Biochemist: The target is the putative beta-lactamase-inhibitor-like PepSY-like domain-containing protein from Psychroflexus, possibly just one domain of it.

Target sequence: MKKITLLLCAILVTLSSCSDDDDNTNQVLLTESEIPTAITTYVNTYFADNTIDRAVKDMDNNTIEYDIYLSGNFTLEFNADYEIIDIDGVTALPDSVIPPAILMYVNENYPQQFIKGWELEMDYQQVELNNNIEIEFTMTGEFIRVD

Starting minibinder: DKKEVLKKIFESWLGGQVNLAAETENEETLNKLQKEFEFEVSKHFSKEQLEIFLEVAEKLLKEIKEKGGEKAEEKVKFLEKQIEIIKKAIEEKQ

Modelled complex:
Amino acid sequence: MKKITLLLCAILVTLSSCSDDDDNTNQVLLTESEIPTAITTYVNTYFADNTIDRAVKDMDNNTIEYDIYLSGNFTLEFNADYEIIDIDGVTALPDSVIPPAILMYVNENYPQQFIKGWELEMDYQQVELNNNIEIEFTMTGEFIRVD
Amino acid sequence: DKKEVLKKIFESWLGGQVNLAAETENEETLNKLQKEFEFEVSKHFSKEQLEIFLEVAEKLLKEIKEKGGEKAEEKVKFLEKQIEIIKKAIEEKQ
Repeated sequence: MKKITLLLCAILVTLSSCSDDDDNTNQVLLTESEIPTAITTYVNTYFADNTIDRAVKDMDNNTIEYDIYLSGNFTLEFNADYEIIDIDGVTALPDSVIPPAILMYVNENYPQQFIKGWELEMDYQQVELNNNIEIEFTMTGEFIRVD
Repeated sequence: DKKEVLKKIFESWLGGQVNLAAETENEETLNKLQKEFEFEVSKHFSKEQLEIFLEVAEKLLKEIKEKGGEKAEEKVKFLEKQIEIIKKAIEEKQ
């Protein structure tokens, strides 16, 4: 009759998820207050209808990156300077995060597709469409090639 | 039609830039936003497209000035700078 007791036992069984932290010593789960303000400002600006489900600080190879997992299956990655470098989704990204020249190119050349991913590389940026076509653009938004 | 699609693209992007700039206290971040805006304006748009962008920007400025709200002064300051950049780019394409 009292499911609360069984729920407490189920909570104890989920203690196995705490051991996952021991398997990845270079990643730190951030509380809401530990998330850099520039990152929360970006999320509140461009993803106002989504919530932050999880935030991870990744300290690998003397490089700091922040992985932000949002509701709606969006994943954002920020570099050590709190700049956006990767946006991944299963649905369309907000138009506002895509440079206008890139969005214009995709709308003109792929009018039945939507952008589900954007990534900043060393010397170019890349979008991924819902049909898995990847398109490379210069840092200033000029088309380079379809991969 | 193409003009309305372009207006929506500019509205979405400019709106995000204005809001981010108003919430950002970091001078380096603000300079990067300005440089990004200057590249987009100077590199990618015809004079006709820039005239549409100017229309969008001036409409947004008017709306912010009339309604006010949180960070309105910061938004106005940033947007007035962007309008100047657009106007100069239009003149240079003559």

Structural biologist: Every structure and outcome here is computed rather than measured.

Biochemist: For the first trial, can you tell me whether aspartate in place of the binder's Ser12 improves affinity?

Structural biologist: No, predicted affinity drops. Ser12, in the first helix, rests against the target's Ser96, and aspartate does too. Elsewhere the binder gains a little contact, but its Ile9 loses the target's Met104. One possible cost is bringing a negative charge near the target's Asp95. The starting design remains the current lead.

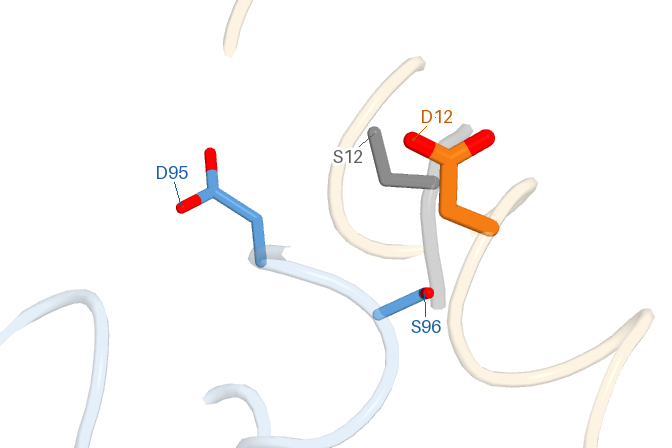
Aspartate in place of Ser12 near the target's Asp95 and Ser96, with the old side chain gray, the new one orange and target residues blue. Each close-up shows one of several predicted models, with close polar atoms joined by dashes; the discussion ignores those that don't recur across predictions.

Biochemist: Would leucine in place of the binder's Glu40 make a stronger or a weaker candidate?

Structural biologist: Neither; the predictions look about equivalent. Both side chains reach from the second helix to lie against the target's Pro100. The binder picks up hydrogen bonds elsewhere, while its Phe45 loses touch with that proline. The acidic group seems dispensable, but a greasier side chain earns nothing, so Glu40 stays.

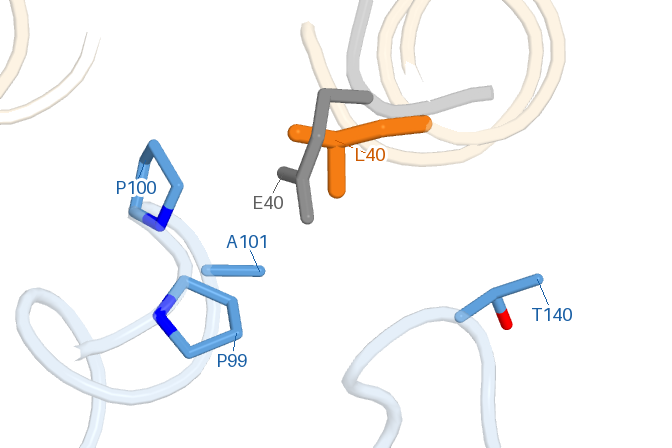
Leucine in place of Glu40, with the target's Pro99, Pro100, Ala101 and Thr140.

Biochemist: With tyrosine in place of its Gly16, does the binder bind less well than the current lead?

Structural biologist: Yes, far less well in the prediction. Gly16, in the first helix, only grazes the target's Thr45 and Tyr46. The tyrosine variant has no reliable bound arrangement, so I can't describe its contacts. My inference is that the helix passes too close to the target here to fit a large ring. We keep glycine.

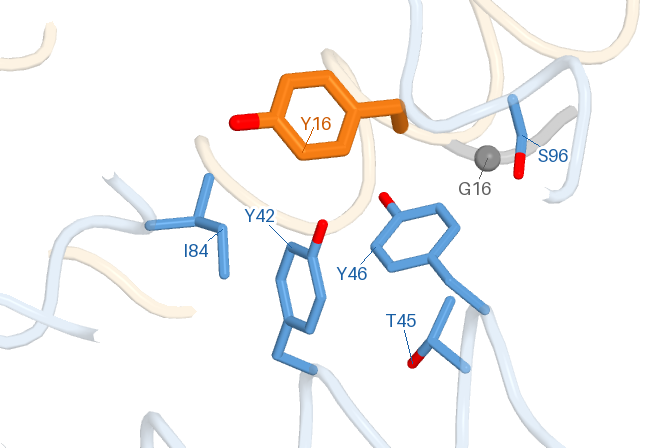
Tyrosine in place of Gly16, with the target's Tyr42, Thr45, Tyr46, Ile84 and Ser96.

Biochemist: Any binding benefit from glutamine in place of the binder's Leu20?

Structural biologist: None; it's a large predicted liability. Leu20, further along the first helix, sits against the target's Thr45 and Tyr46. Glutamine still touches Tyr46 and even hydrogen-bonds to it, but lets go of Thr45. That suggests one polar bond is a poor trade for nonpolar coverage of this patch. The change is dropped.

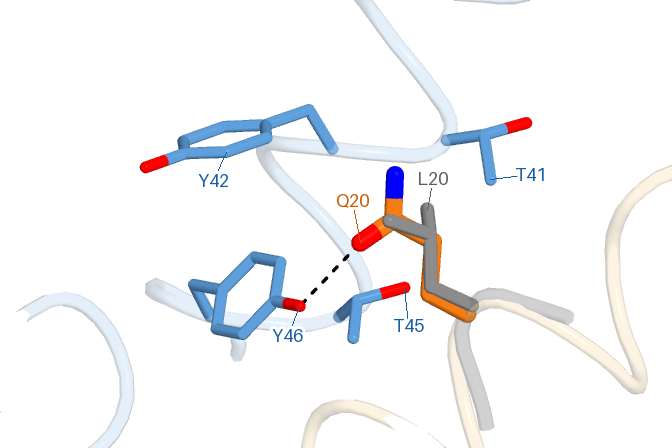
Glutamine in place of Leu20, beside the target's Thr41, Tyr42, Thr45 and Tyr46.

Biochemist: Does valine in place of the binder's Ile9 improve complementarity at the interface?

Structural biologist: No, modelled binding worsens. From the first helix, either residue meets the target's Pro100, Leu103 and Met104. With valine, though, the binder's Phe10 loses the target's Pro100, and its Phe45 loses Met104. Valine is one carbon shorter, and I suspect that loosens the whole hydrophobic cluster. Ile9 stays.

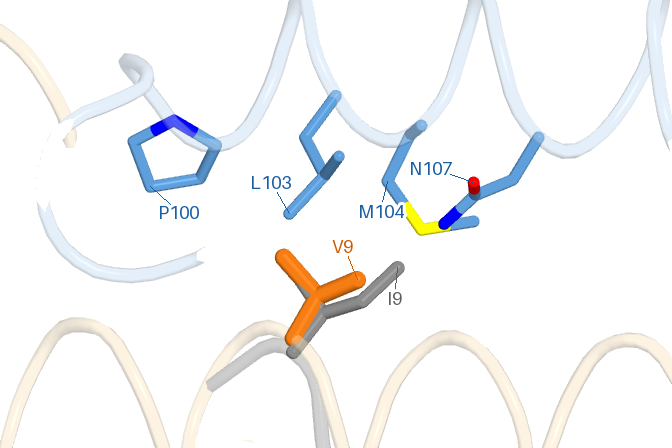
Valine in place of Ile9, with the target's Pro100, Leu103, Met104 and Asn107.

Biochemist: I'm worried that proline in place of the binder's Leu20 might wreck binding. Should I be?

Structural biologist: Yes, binding is predicted to worsen sharply. Where leucine covers the target's Thr45 and Tyr46, the proline variant can't be placed on the target with any confidence. Proline lacks the backbone amide hydrogen used in helical hydrogen bonding, so it probably distorts the first helix as well as shortening the side chain's reach. The current lead stands.

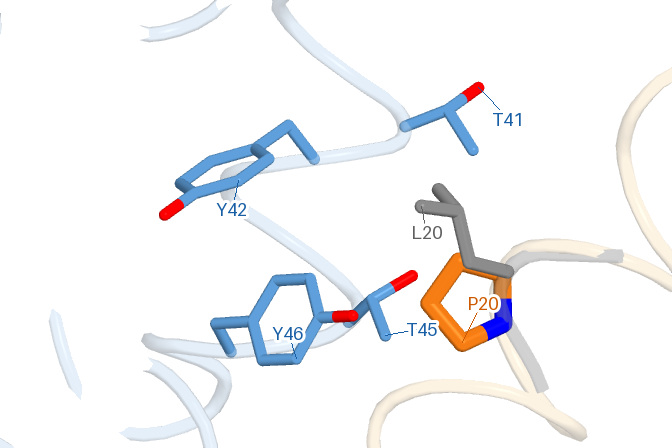
Proline in place of Leu20, with the variant overlaid on the earlier design's pose beside the target's Thr41, Tyr42, Thr45 and Tyr46.

Biochemist: Can you tell me whether valine in place of the binder's Phe37 improves affinity?

Structural biologist: Yes, predicted affinity improves. Neither residue at this site in the second helix makes lasting contact with the target. Elsewhere, the binder's Phe45 gains the target's Ala101, while its Leu6 loses Met104. Those contacts don't explain the improvement, though a smaller side chain might let the helices settle differently. The Val37 variant becomes the current lead.

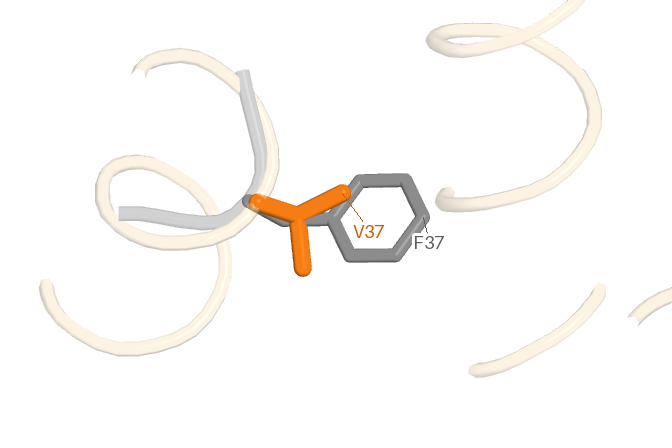
Valine in place of Phe37, with no target residue near enough to be drawn.

Biochemist: Would tyrosine in place of the binder's Leu20 make a stronger or a weaker candidate?

Structural biologist: Stronger, the prediction suggests. In the current lead, leucine touches the target's Thr41, Thr45 and Tyr46. Tyrosine holds on to these and adds Tyr42. The binder's Gln17 also gains a hydrogen bond to the backbone of the target's Ser96, although the salt bridge from binder Lys43 to target Glu142 goes. A broad ring plausibly covers this partly aromatic patch more fully. Tyr20 is carried forward with Val37.

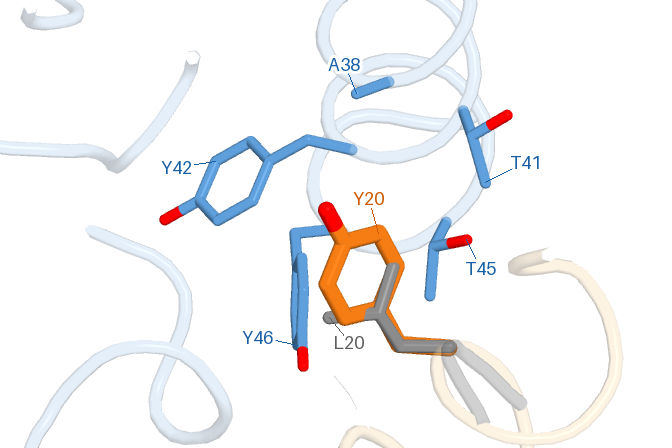
Tyrosine in place of Leu20, with the target's Ala38, Thr41, Tyr42, Thr45 and Tyr46.

Biochemist: With aspartate in place of its Glu23, does the binder bind less well than the current lead?

Structural biologist: Yes, it's predicted to bind less well. Glu23, late in the first helix, just brushes the target's Thr41; aspartate brushes Thr41 and Thr45. The losses lie elsewhere. The binder's Gly16 backbone no longer hydrogen-bonds to the target's Tyr46, and its Glu40 loses both contact with Pro99 and a hydrogen bond to the Ala101 backbone. Aspartate is shorter and less suited to helices, which may shift how the binder sits. Glu23 stays.

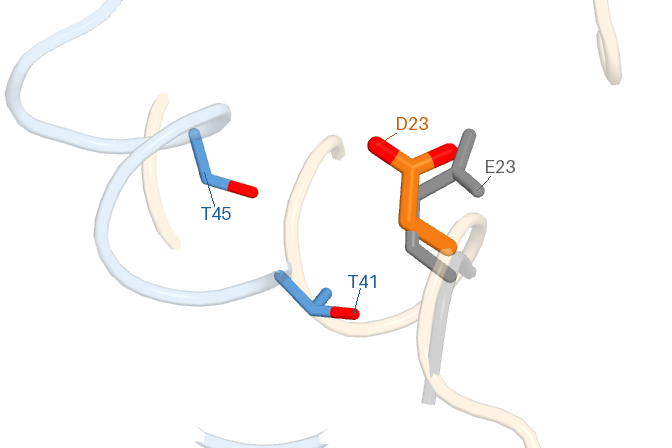
Aspartate in place of Glu23, near the target's Thr41 and Thr45.

Biochemist: Any binding benefit from threonine in place of the binder's Phe39?

Structural biologist: Yes, a large predicted benefit. Both residues lie against the target's Thr140 from the second helix. With threonine, the binder's Lys43 regains its salt bridge to the target's Glu142, while its Gln17 loses the bond to the Ser96 backbone. A small polar side chain may fit this target loop more comfortably than a bulky ring, though the contacts alone hardly account for so big a gain. Thr39 joins Tyr20 and Val37 in the current lead.

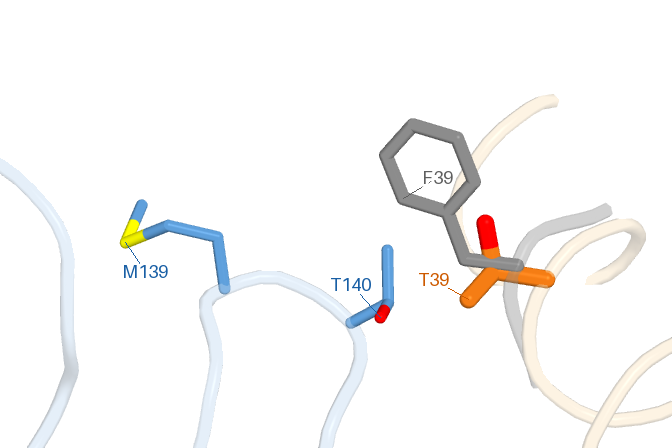
Threonine in place of Phe39, beside the target's Met139 and Thr140.

Biochemist: Does lysine in place of the binder's Glu28 improve complementarity?

Structural biologist: No, predicted binding is essentially unchanged. Glu28, in the second helix, has no consistent partner on the target, whereas lysine forms a salt bridge with the target's Asp81. The charges match, but an exposed ion pair often gains little over leaving both groups in water, which may be the case here. The change isn't kept.

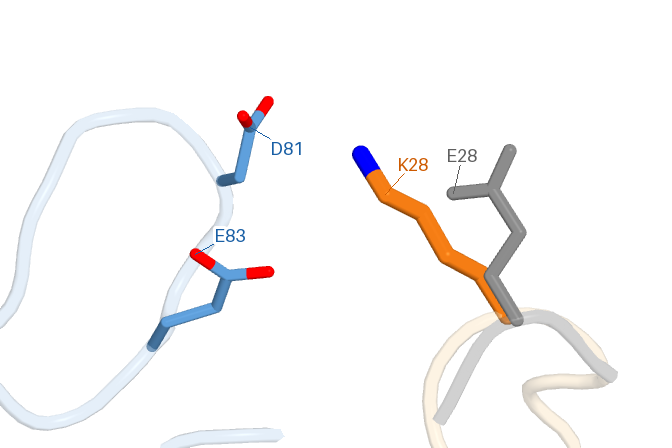
Lysine in place of Glu28, with the target's Asp81 and Glu83.

Biochemist: Should I worry that asparagine in place of the binder's Gln17 might wreck binding?

Structural biologist: No, it seems to leave modelled binding alone. Gln17, in the first helix, hydrogen-bonds to the target's Tyr46, and asparagine does the same. Both carry an amide, and apparently the shorter one still reaches. With nothing gained, Gln17 stays.

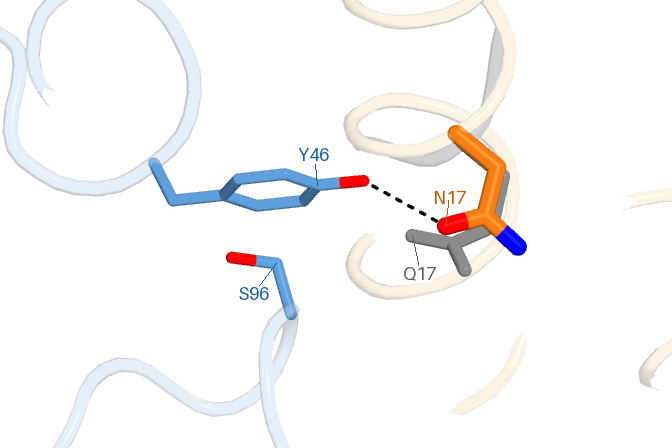
Asparagine in place of Gln17, with the target's Tyr46 and Ser96.

Biochemist: Can you tell me whether valine in place of the binder's Thr24 improves affinity?

Structural biologist: No, predicted affinity is steady. This position is in the loop after the first helix, and neither residue engages the target consistently. Valine has much the same shape, with a methyl where threonine has a hydroxyl, so that hydroxyl seems to matter little. We keep Thr24.

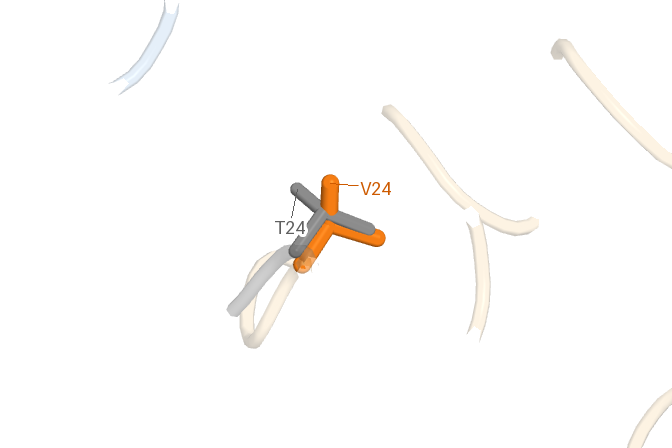
Valine in place of Thr24, with no target residue close enough to show.

Biochemist: Would tyrosine in place of the binder's Phe10 make a stronger or a weaker candidate?

Structural biologist: Weaker, going by the prediction. Phe10, in the first helix, presses against the target's Pro100, while tyrosine makes only glancing contact. The binder's Gln17 recovers its bond to the backbone of the target's Ser96, but that doesn't appear to compensate. The added hydroxyl may be hard to accommodate in such nonpolar surroundings, displacing the ring. Phe10 stays.

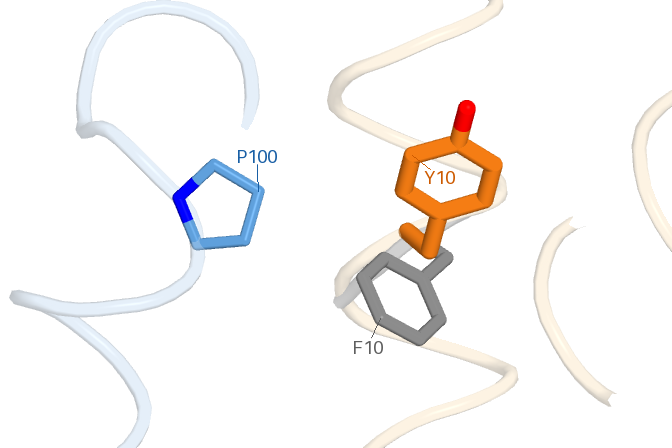
Tyrosine in place of Phe10, next to the target's Pro100.

Biochemist: With glutamine in place of its Tyr20, does the binder bind less well than the current lead?

Structural biologist: Yes, less well, as computed. Tyrosine spans the target's Thr41, Tyr42, Thr45 and Tyr46. Glutamine keeps only Tyr46, again with a hydrogen bond, and the binder's Gln17 loses its own bond to that residue. As when glutamine replaces leucine, coverage of the patch seems to count for more than a polar link. Tyr20 stays.

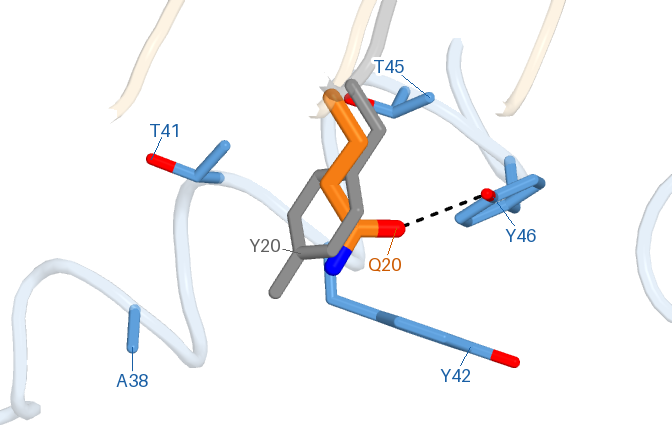
Glutamine in place of Tyr20, with the target's Ala38, Thr41, Tyr42, Thr45 and Tyr46.

Biochemist: Any binding benefit from lysine in place of the binder's Glu23?

Structural biologist: No benefit and no harm is predicted. Lysine lies more fully against the target's Thr41 than glutamate does, and the binder's Gln17 picks up the bond to the target's Ser96 backbone. Since reversing the charge is tolerated while aspartate is not, length or helix preference probably matters more here than charge. Glu23 stays.

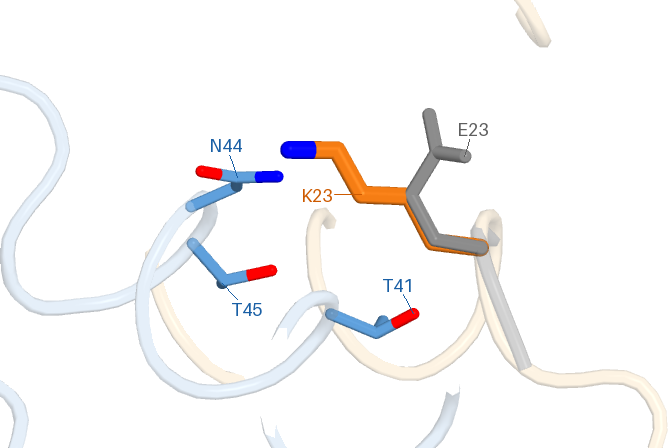
Lysine in place of Glu23, with the target's Thr41, Asn44 and Thr45.

Biochemist: Which design comes out best overall?

Structural biologist: The one with tyrosine in place of Leu20, valine in place of Phe37 and threonine in place of Phe39. It is predicted to bind far better than the start, and its interface is modelled with confidence.

Final sequence: DKKEVLKKIFESWLGGQVNYAAETENEETLNKLQKEVETEVSKHFSKEQLEIFLEVAEKLLKEIKEKGGEKAEEKVKFLEKQIEIIKKAIEEKQ

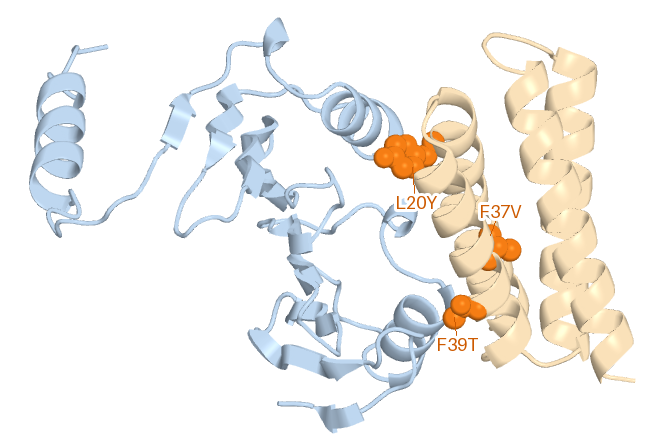
The whole final complex, with the target pale blue, the binder pale orange and the side chains that differ from the start as orange spheres.

Biochemist: So what does this target want from a binder?

Structural biologist: The predictions favor a hydrophobic cluster around the target's Pro100, supplied by the binder's Ile9, Phe10, Trp13 and Phe45, with Ile9 also reaching the target's Leu103 and Met104. On the target's helix from Thr41 to Tyr46, they favor a broad aromatic at binder position 20, glycine at 16, and an amide of either length at 17 to hydrogen-bond with Tyr46.

Against the target's Thr140 loop, they prefer small, polar threonine to phenylalanine at binder position 39. Nearby, the binder's Lys43 pairs with the target's Glu142, and its His44 bonds to the Thr140 backbone, though no trial changes those two, Trp13 or Phe45. Binder position 40 meets the target's Pro100 with either glutamate or leucine, and valine is preferred at 37, away from the interface.

On the binder, the predictions argue most strongly against a large ring at 16 and proline or glutamine at 20. They also disfavor shortening Ile9, adding a hydroxyl to Phe10, and aspartate at 12 or 23. An added hydrogen bond or salt bridge is no guarantee of better predicted binding, especially when it costs close packing.